# Side-chain replacements in a nanobody against a Chlamydomonadales thioredoxin

A tryptophan just ahead of the catalytic Cys-Gly-Pro-Cys motif is the landmark of this site on a Chlamydomonadales thioredoxin. All structures and binding outcomes described here were computed, and none was measured.

Target sequence: MPARPPGAQEIPQLDDQTFYQFLQNNGDKLCVVDYYSDWCGPCQMMNKELDKLVAAFPKRVMFAKMNVGNHPEFGTRQRIRALPTFRLYYKGACVDELTGARPVHLRQMLTHYSLMASIS

Starting nanobody sequence: QVKLQESGGGLVQPGESLTLSCAVSVRTDGRSYLGWYRQAPGKQREMVASISDDGSTYYLDSVKGRFTVSRDNTKNTVKLQMNSLKPEDTAIYYCNAGFGDDVIQLFYWGQGTQVTVSS

Co-folded model of the target and the binder:
């Protein structure tokens, strides 16, 4: 498998301690959180697509992951029942959500919301 | 509502064996994955073993060769045979199930069963 290019931003793994800090620290950007588990085939298939999306939105979108298999109480509090779930946040609020491994749809959503955030 | 119920936990001596079982309240003969996580005191929950609907298995490196996961779709159960138990295996063991397709997976947890290996 191809290695992540030198200097590419790693997608941070969040937990219940760091989730809200991540949103607070990136309040002026669109944040995308990938809720997943290790036992989830469609989640694994999305990893390469996420790498492409990170490269496509390098400054306006902040990506993070939340393993709800390893953090089940947090997943329940966030009402995550389907995997993968991608939630989009702006200024700390969830502005949209996409369930399932739907990379074309996710890119369309990121394009839309990152443009809207840039003109506000 | 999907329910997962674990059984078979207990207190054992090092080197002994236990079999964990998980009863699933819905049919497991469709596209699914069944498996086991564990959580030791003060640690994050970690995946231990899984078995998918095609019989493919995964094992945590530290349990390979000692633990065997299996499923019985006629009884809607998944089992974890744990041999050569060590104190490091002490944890609450949770059944985990995922049902879905290539796009979406719904997932579920059991309540957990305690396994204690005396030191």
């Amino acid at each position: 498998m191809p290695a992540r290019p030198p200097g590419a931003q790693e997608i941070p793994q969040l937990d219940d301690q760091t989730f809200y800090q991540f949103l607070q620290n990136n309040g002026d950007k669109l944040c995308v959180v990938d809720y997943y588990s290790d036992w989830c085939g469609p989640c694994q298939m999305m990893n390469k697509e996420l790498d492409k999306l990170v490269a496509a939105f390098p400054k306006r979108v902040m990506f993070a992951k939340m393993n709800v298999g390893n953090h089940p109480e947090f997943g329940t509090r966030q009402r995550i029942r389907a995997l993968p779930t991608f939630r989009l946040y702006y200024k700390g609020a969830c502005v949209d959500e996409l369930t399932g491994a739907r990379p074309v749809h996710l890119r369309q959503m990121l394009t839309h919301y990152s443009l809207m955030a840039s003109i506000s | 509502q999907v329910k997962l119920q674990e059984s078979g936990g207990g207190l054992v001596q090092p080197g002994e064996s236990l079999t964990l079982s998980c009863a699933v309240s819905v049919r497991t003969d469709g596209r699914s994955y069944l498996g086991w996580y564990r959580q030791a005191p003060g640690k994050q929950r970690e995946m231990v073993a899984s078995i998918s609907d095609d019989g493919s298995t995964y094992y945590l490196d530290s349990v390979k060769g000692r633990f065997t996961v299996s499923r019985d779709n006629t009884k809607n159960t998944v089992k974890l045979q744990m041999n050569s138990l060590k104190p490091e295996d002490t944890a609450i063991y949770y059944c985990n199930a995922g049902f879905g397709d290539d796009v979406i997976q719904l997932f579920y947890w059991g309540q957990g069963t305690q396994v204690t290996v005396s030191s």

Numbering is sequential along each chain and follows no antibody scheme. In the starting model, binder Tyr33, Tyr37, Met47, Ser50 and Tyr58 surrounded target Trp39, while CDR3 ran along the target loops containing Leu83 and Ala101. Every replacement was made in the binder, and each variant was compared with its parent, the best design up to that point.

## 1. Q105L

Q105L, in CDR3, was predicted to be tolerated, with little change in binding. Leucine gave up glutamine's hydrogen bond to the target Trp39 backbone but added contact with Pro42, keeping the Cys40 contact and the backbone hydrogen bond to Leu83. Nonpolar contact may have offset the lost bond. The parent was retained.

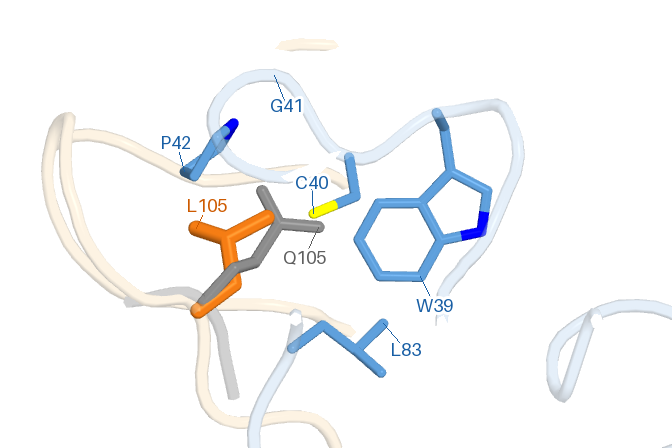
Q105L beside target Trp39, Cys40, Pro42 and Leu83, with the old side chain gray, the new one orange and target residues blue. Only one of the repeated predictions is pictured each time, with dashes for its possible hydrogen bonds; only those that persist from model to model count as bonds in the text.

## 2. Q105P

The calculation strongly disfavored Q105P, which was discarded. No reliable complex emerged. Proline lacks an amide hydrogen and constrains the chain, so it probably disrupted the backbone pairing with target Leu83.

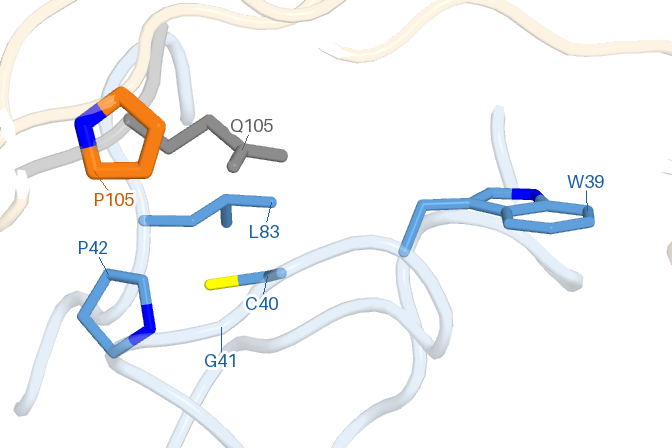
Q105P laid onto the parent's pose, near target Cys40, Pro42 and Leu83.

## 3. Y58L and F107A

Together, Y58L in CDR2 and F107A in CDR3 were predicted to be severely damaging and were dropped. The variant could not be placed with confidence. In the parent, Tyr58 had rested against target Trp39, and Phe107 against Val68, Ile80, Arg81 and Leu83. Losing either ring could have been responsible.

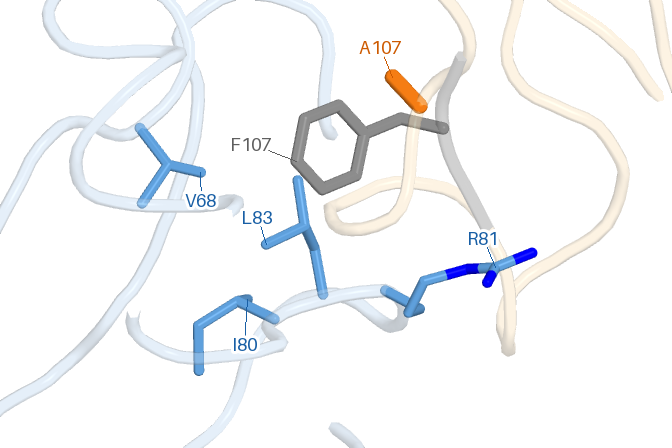
F107A laid onto the parent's pose, with target Val68, Ile80, Arg81 and Leu83.

## 4. Q105W

With Q105W, the nanobody was predicted to bind better, and this variant became the parent. The indole lay against target Trp39 and Pro42, replacing glutamine's hydrogen bond and Cys40 contact, while the backbone pairing with Leu83 persisted. Burial against these two rings plausibly outweighed the losses, which included binder Met47's contacts with target Asp38 and Trp39.

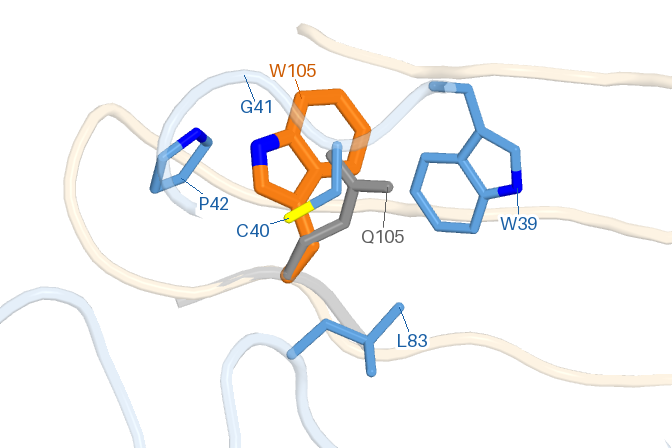
Q105W with target Trp39, Cys40, Pro42 and Leu83.

## 5. F107Q

F107Q was predicted to bind more weakly and was not kept. Phenylalanine had touched target Trp39, Val68, Ile80, Arg81 and Leu83. Glutamine retained only Leu83 and formed a hydrogen bond to Ser37, apparently poor compensation in a largely hydrophobic pocket.

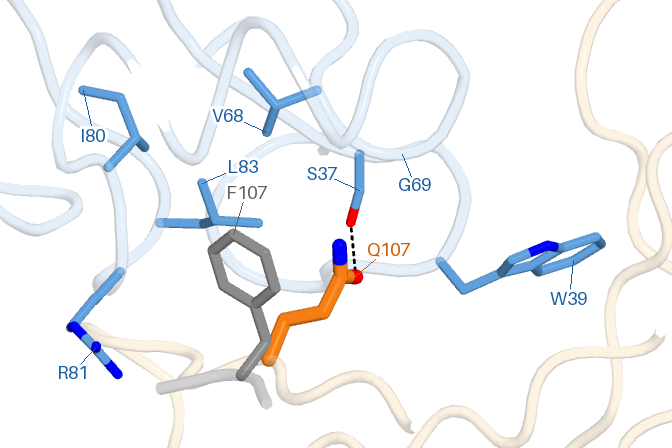
F107Q among target Ser37, Trp39, Val68, Ile80, Arg81 and Leu83.

## 6. G98L

The CDR3 replacement G98L was predicted to bind much worse, so the parent stood. Glycine had only grazed target Trp39. Leucine pressed against it, while binder Trp105 and Phe107 lost their contacts with it, suggesting that the new side chain competed with its neighbors in this parent.

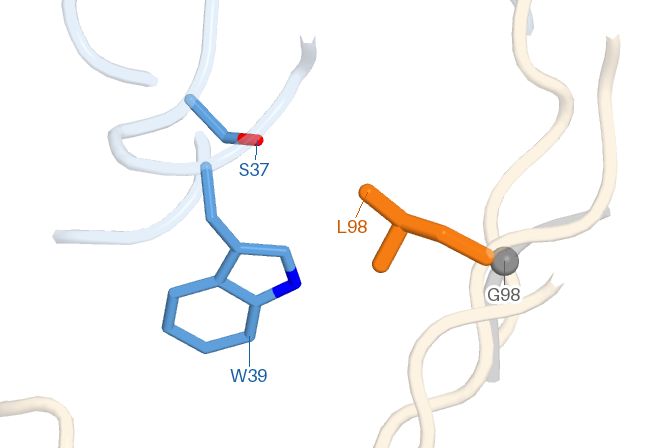
G98L near target Ser37 and Trp39.

## 7. N96G

N96G, at the base of CDR3, was disfavored by the calculation and set aside. Asparagine had made marginal contact with target Trp39, and glycine made no lasting contact. Binder Phe107 also lost target Ile80, so asparagine may have helped to position the loop.

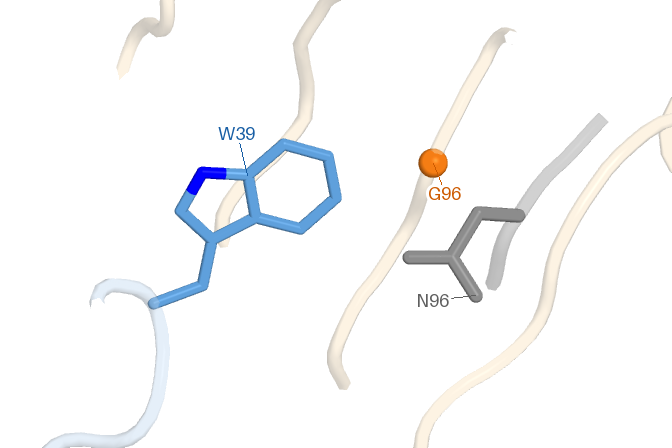
N96G near target Trp39.

## 8. L106Y

A variant carrying L106Y in CDR3 was predicted to bind more tightly and became the parent. Tyrosine touched target Ala82, as leucine had. Elsewhere, binder framework Gln39 gained a hydrogen bond to target Glu73, and binder Gln44 lost contact with Asn70. The local contacts did not explain the improvement.

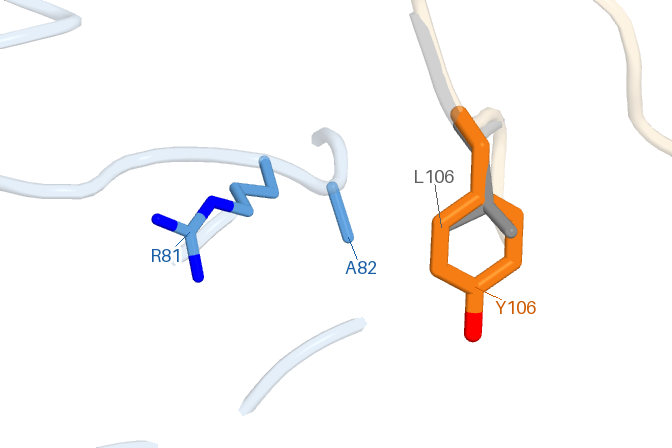
L106Y beside target Arg81 and Ala82.

## 9. D102G and F107D

Combining the CDR3 replacements D102G and F107D was predicted to be damaging, and neither was kept. Position 102 remained at the fringe of target Pro42, Met45 and Ala101. Asp107 hydrogen-bonded to target Ser37 but lost all of phenylalanine's packing. A charge in this pocket was a likely cost, although the two effects were not separated.

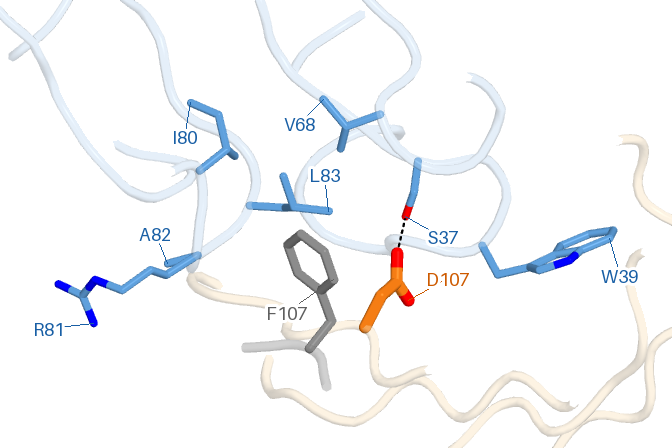
F107D with target Ser37, Trp39, Ile80, Arg81 and Leu83.

## 10. G98L

On the Tyr106 parent, G98L was strongly disfavored by the calculation and rejected. Leucine only brushed target Ser37 and Trp39, yet binder Trp105 and Phe107 again lost Trp39. Leu98 and Trp105 appeared to be poorly compatible.

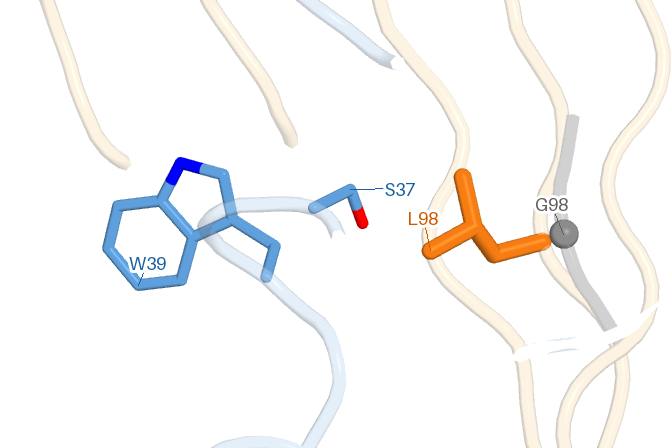
G98L in the Tyr106 parent, near target Ser37 and Trp39.

## 11. G98S

G98S was predicted to bind far more weakly, leaving the parent in place. Serine made no persistent target contact, while binder Tyr33 lost target Trp39 and binder Phe107 lost Ile80. With Trp105 present, even a small side chain may have disturbed a loop shape permitted by glycine.

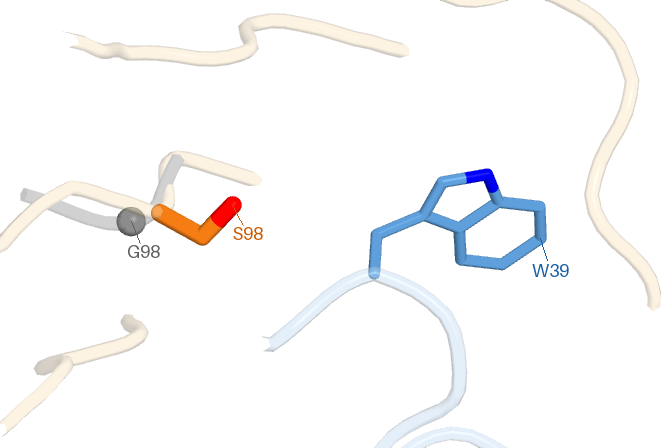
G98S near target Trp39.

## 12. G98I and W105M

The pair G98I and W105M was predicted to bind worse and was not carried forward. Ile98 settled against target Trp39, while Met105 exchanged tryptophan's Trp39 contact for Cys40 and kept Pro42 and the Leu83 backbone bond. Binder Phe107 lost Trp39, and the bond to target Glu73 disappeared. Neither replacement could be singled out.

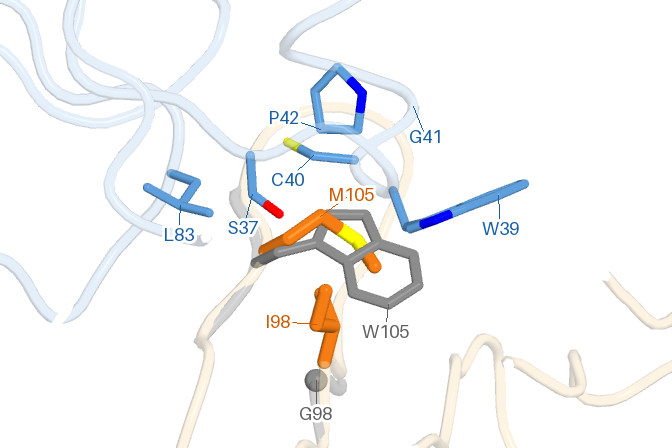
G98I and W105M with target Trp39, Cys40, Pro42 and Leu83.

## 13. Y106V and F107L

The calculation disfavored Y106V with F107L, and the parent was kept. Val106 only skimmed target Arg81 and Ala82, and Leu107 held Leu83 without reaching Trp39, Ile80 or Arg81. Both smaller side chains covered less of the target, suggesting that hydrophobicity alone was insufficient here.

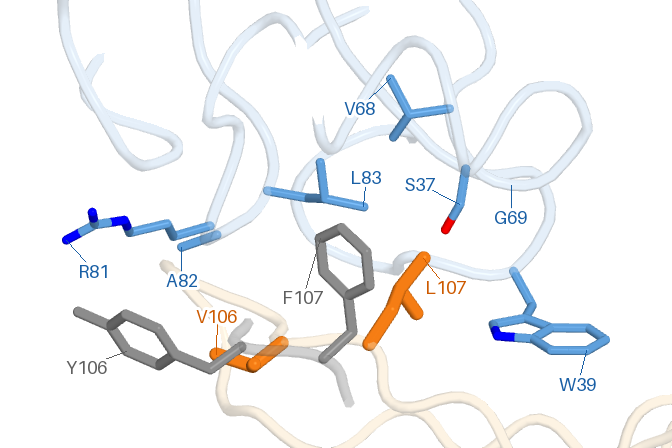
Y106V and F107L with target Trp39, Arg81, Ala82 and Leu83.

## 14. F107Q

Introduced into the Tyr106 parent, F107Q was predicted to bind worse and was dropped. Glutamine again bonded to target Ser37 and kept Leu83, but gave up Trp39, Ile80 and Arg81. The same result in two parents supported a preference for the aromatic ring.

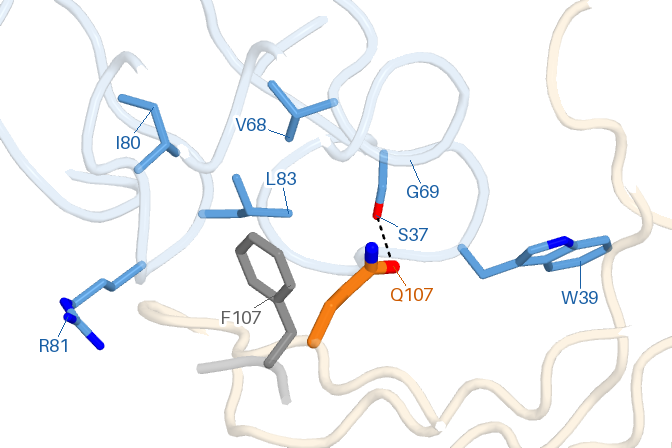
F107Q in the Tyr106 parent, with target Ser37, Trp39, Ile80, Arg81 and Leu83.

## 15. G98L and W105L

G98L combined with W105L was predicted to bind much more tightly, and this variant became the parent. Both leucines contacted target Cys40, with Leu105 keeping Pro42 and the Leu83 backbone bond. Binder Tyr33 gained a hydrogen bond to the target Gly41 backbone, and binder Gln44 and Arg45 reached Asn70, although the Glu73 bond and Phe107's Trp39 contact were lost.

Leu98 had been strongly disfavored alongside Trp105, and Leu105 had been neutral in the starting design. The gain therefore seemed to depend on the combination, perhaps because removing the indole let both leucines fit around Cys40.

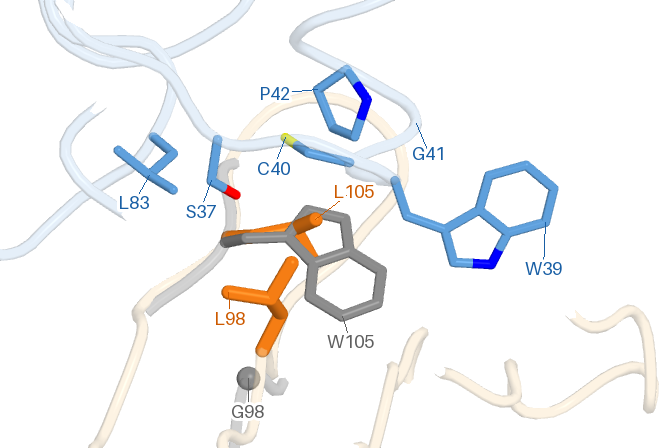
G98L and W105L with target Trp39, Cys40, Gly41, Pro42 and Leu83.

## 16. L105S

L105S was predicted to be highly damaging and was discarded. Serine preserved the backbone bond to target Leu83 but lost Cys40 and Pro42, and binder Tyr33 lost its bond to target Gly41. Backbone pairing apparently needed the support of a larger side chain.

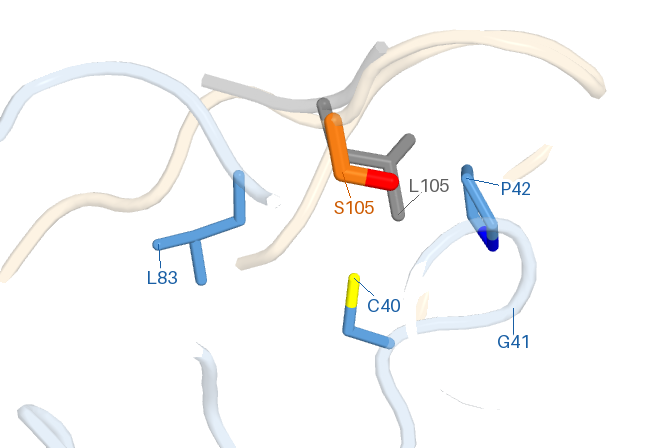
L105S with target Cys40, Gly41, Pro42 and Leu83.

## The resulting design and the target's preferences

The best design was variant 15, which differed from the start by G98L, Q105L and L106Y. It was predicted to bind far better than the starting nanobody, with a confidently modelled interface.

Final sequence: QVKLQESGGGLVQPGESLTLSCAVSVRTDGRSYLGWYRQAPGKQREMVASISDDGSTYYLDSVKGRFTVSRDNTKNTVKLQMNSLKPEDTAIYYCNALFGDDVILYFYWGQGTQVTVSS

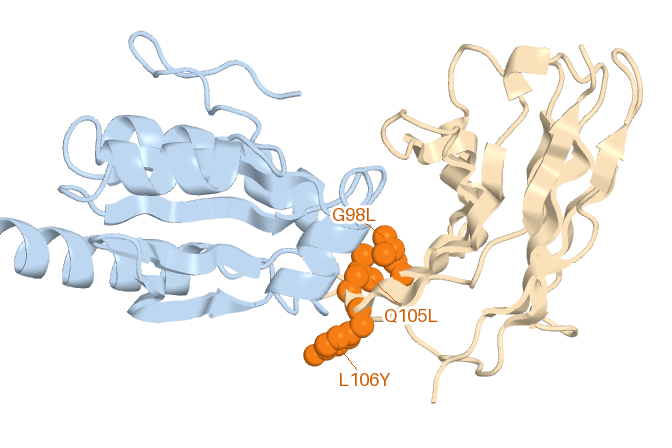
The final complex, with the target pale blue, the binder pale orange and side chains differing from the start as orange spheres.

The predictions favored a CDR3 held by backbone hydrogen bonds from binder Val103, Leu105 and Phe107 to target Ala101, Leu83 and Arg81, respectively. Around that spine, they favored paired leucines at 98 and 105 covering target Cys40 and Pro42, tyrosine at 106 over Ala82, and phenylalanine at 107 against Val68, Ile80, Arg81 and Leu83. Binder Tyr33, Met47, Ser50 and Tyr58 enclosed target Trp39 in the final model, although none was tested alone.

The calculations argued against proline or serine at 105, glycine at 96, and smaller or polar residues at 107, even those that gained a hydrogen bond. They also disfavored leucine or serine at 98 while tryptophan occupied 105, so these two positions are best chosen together.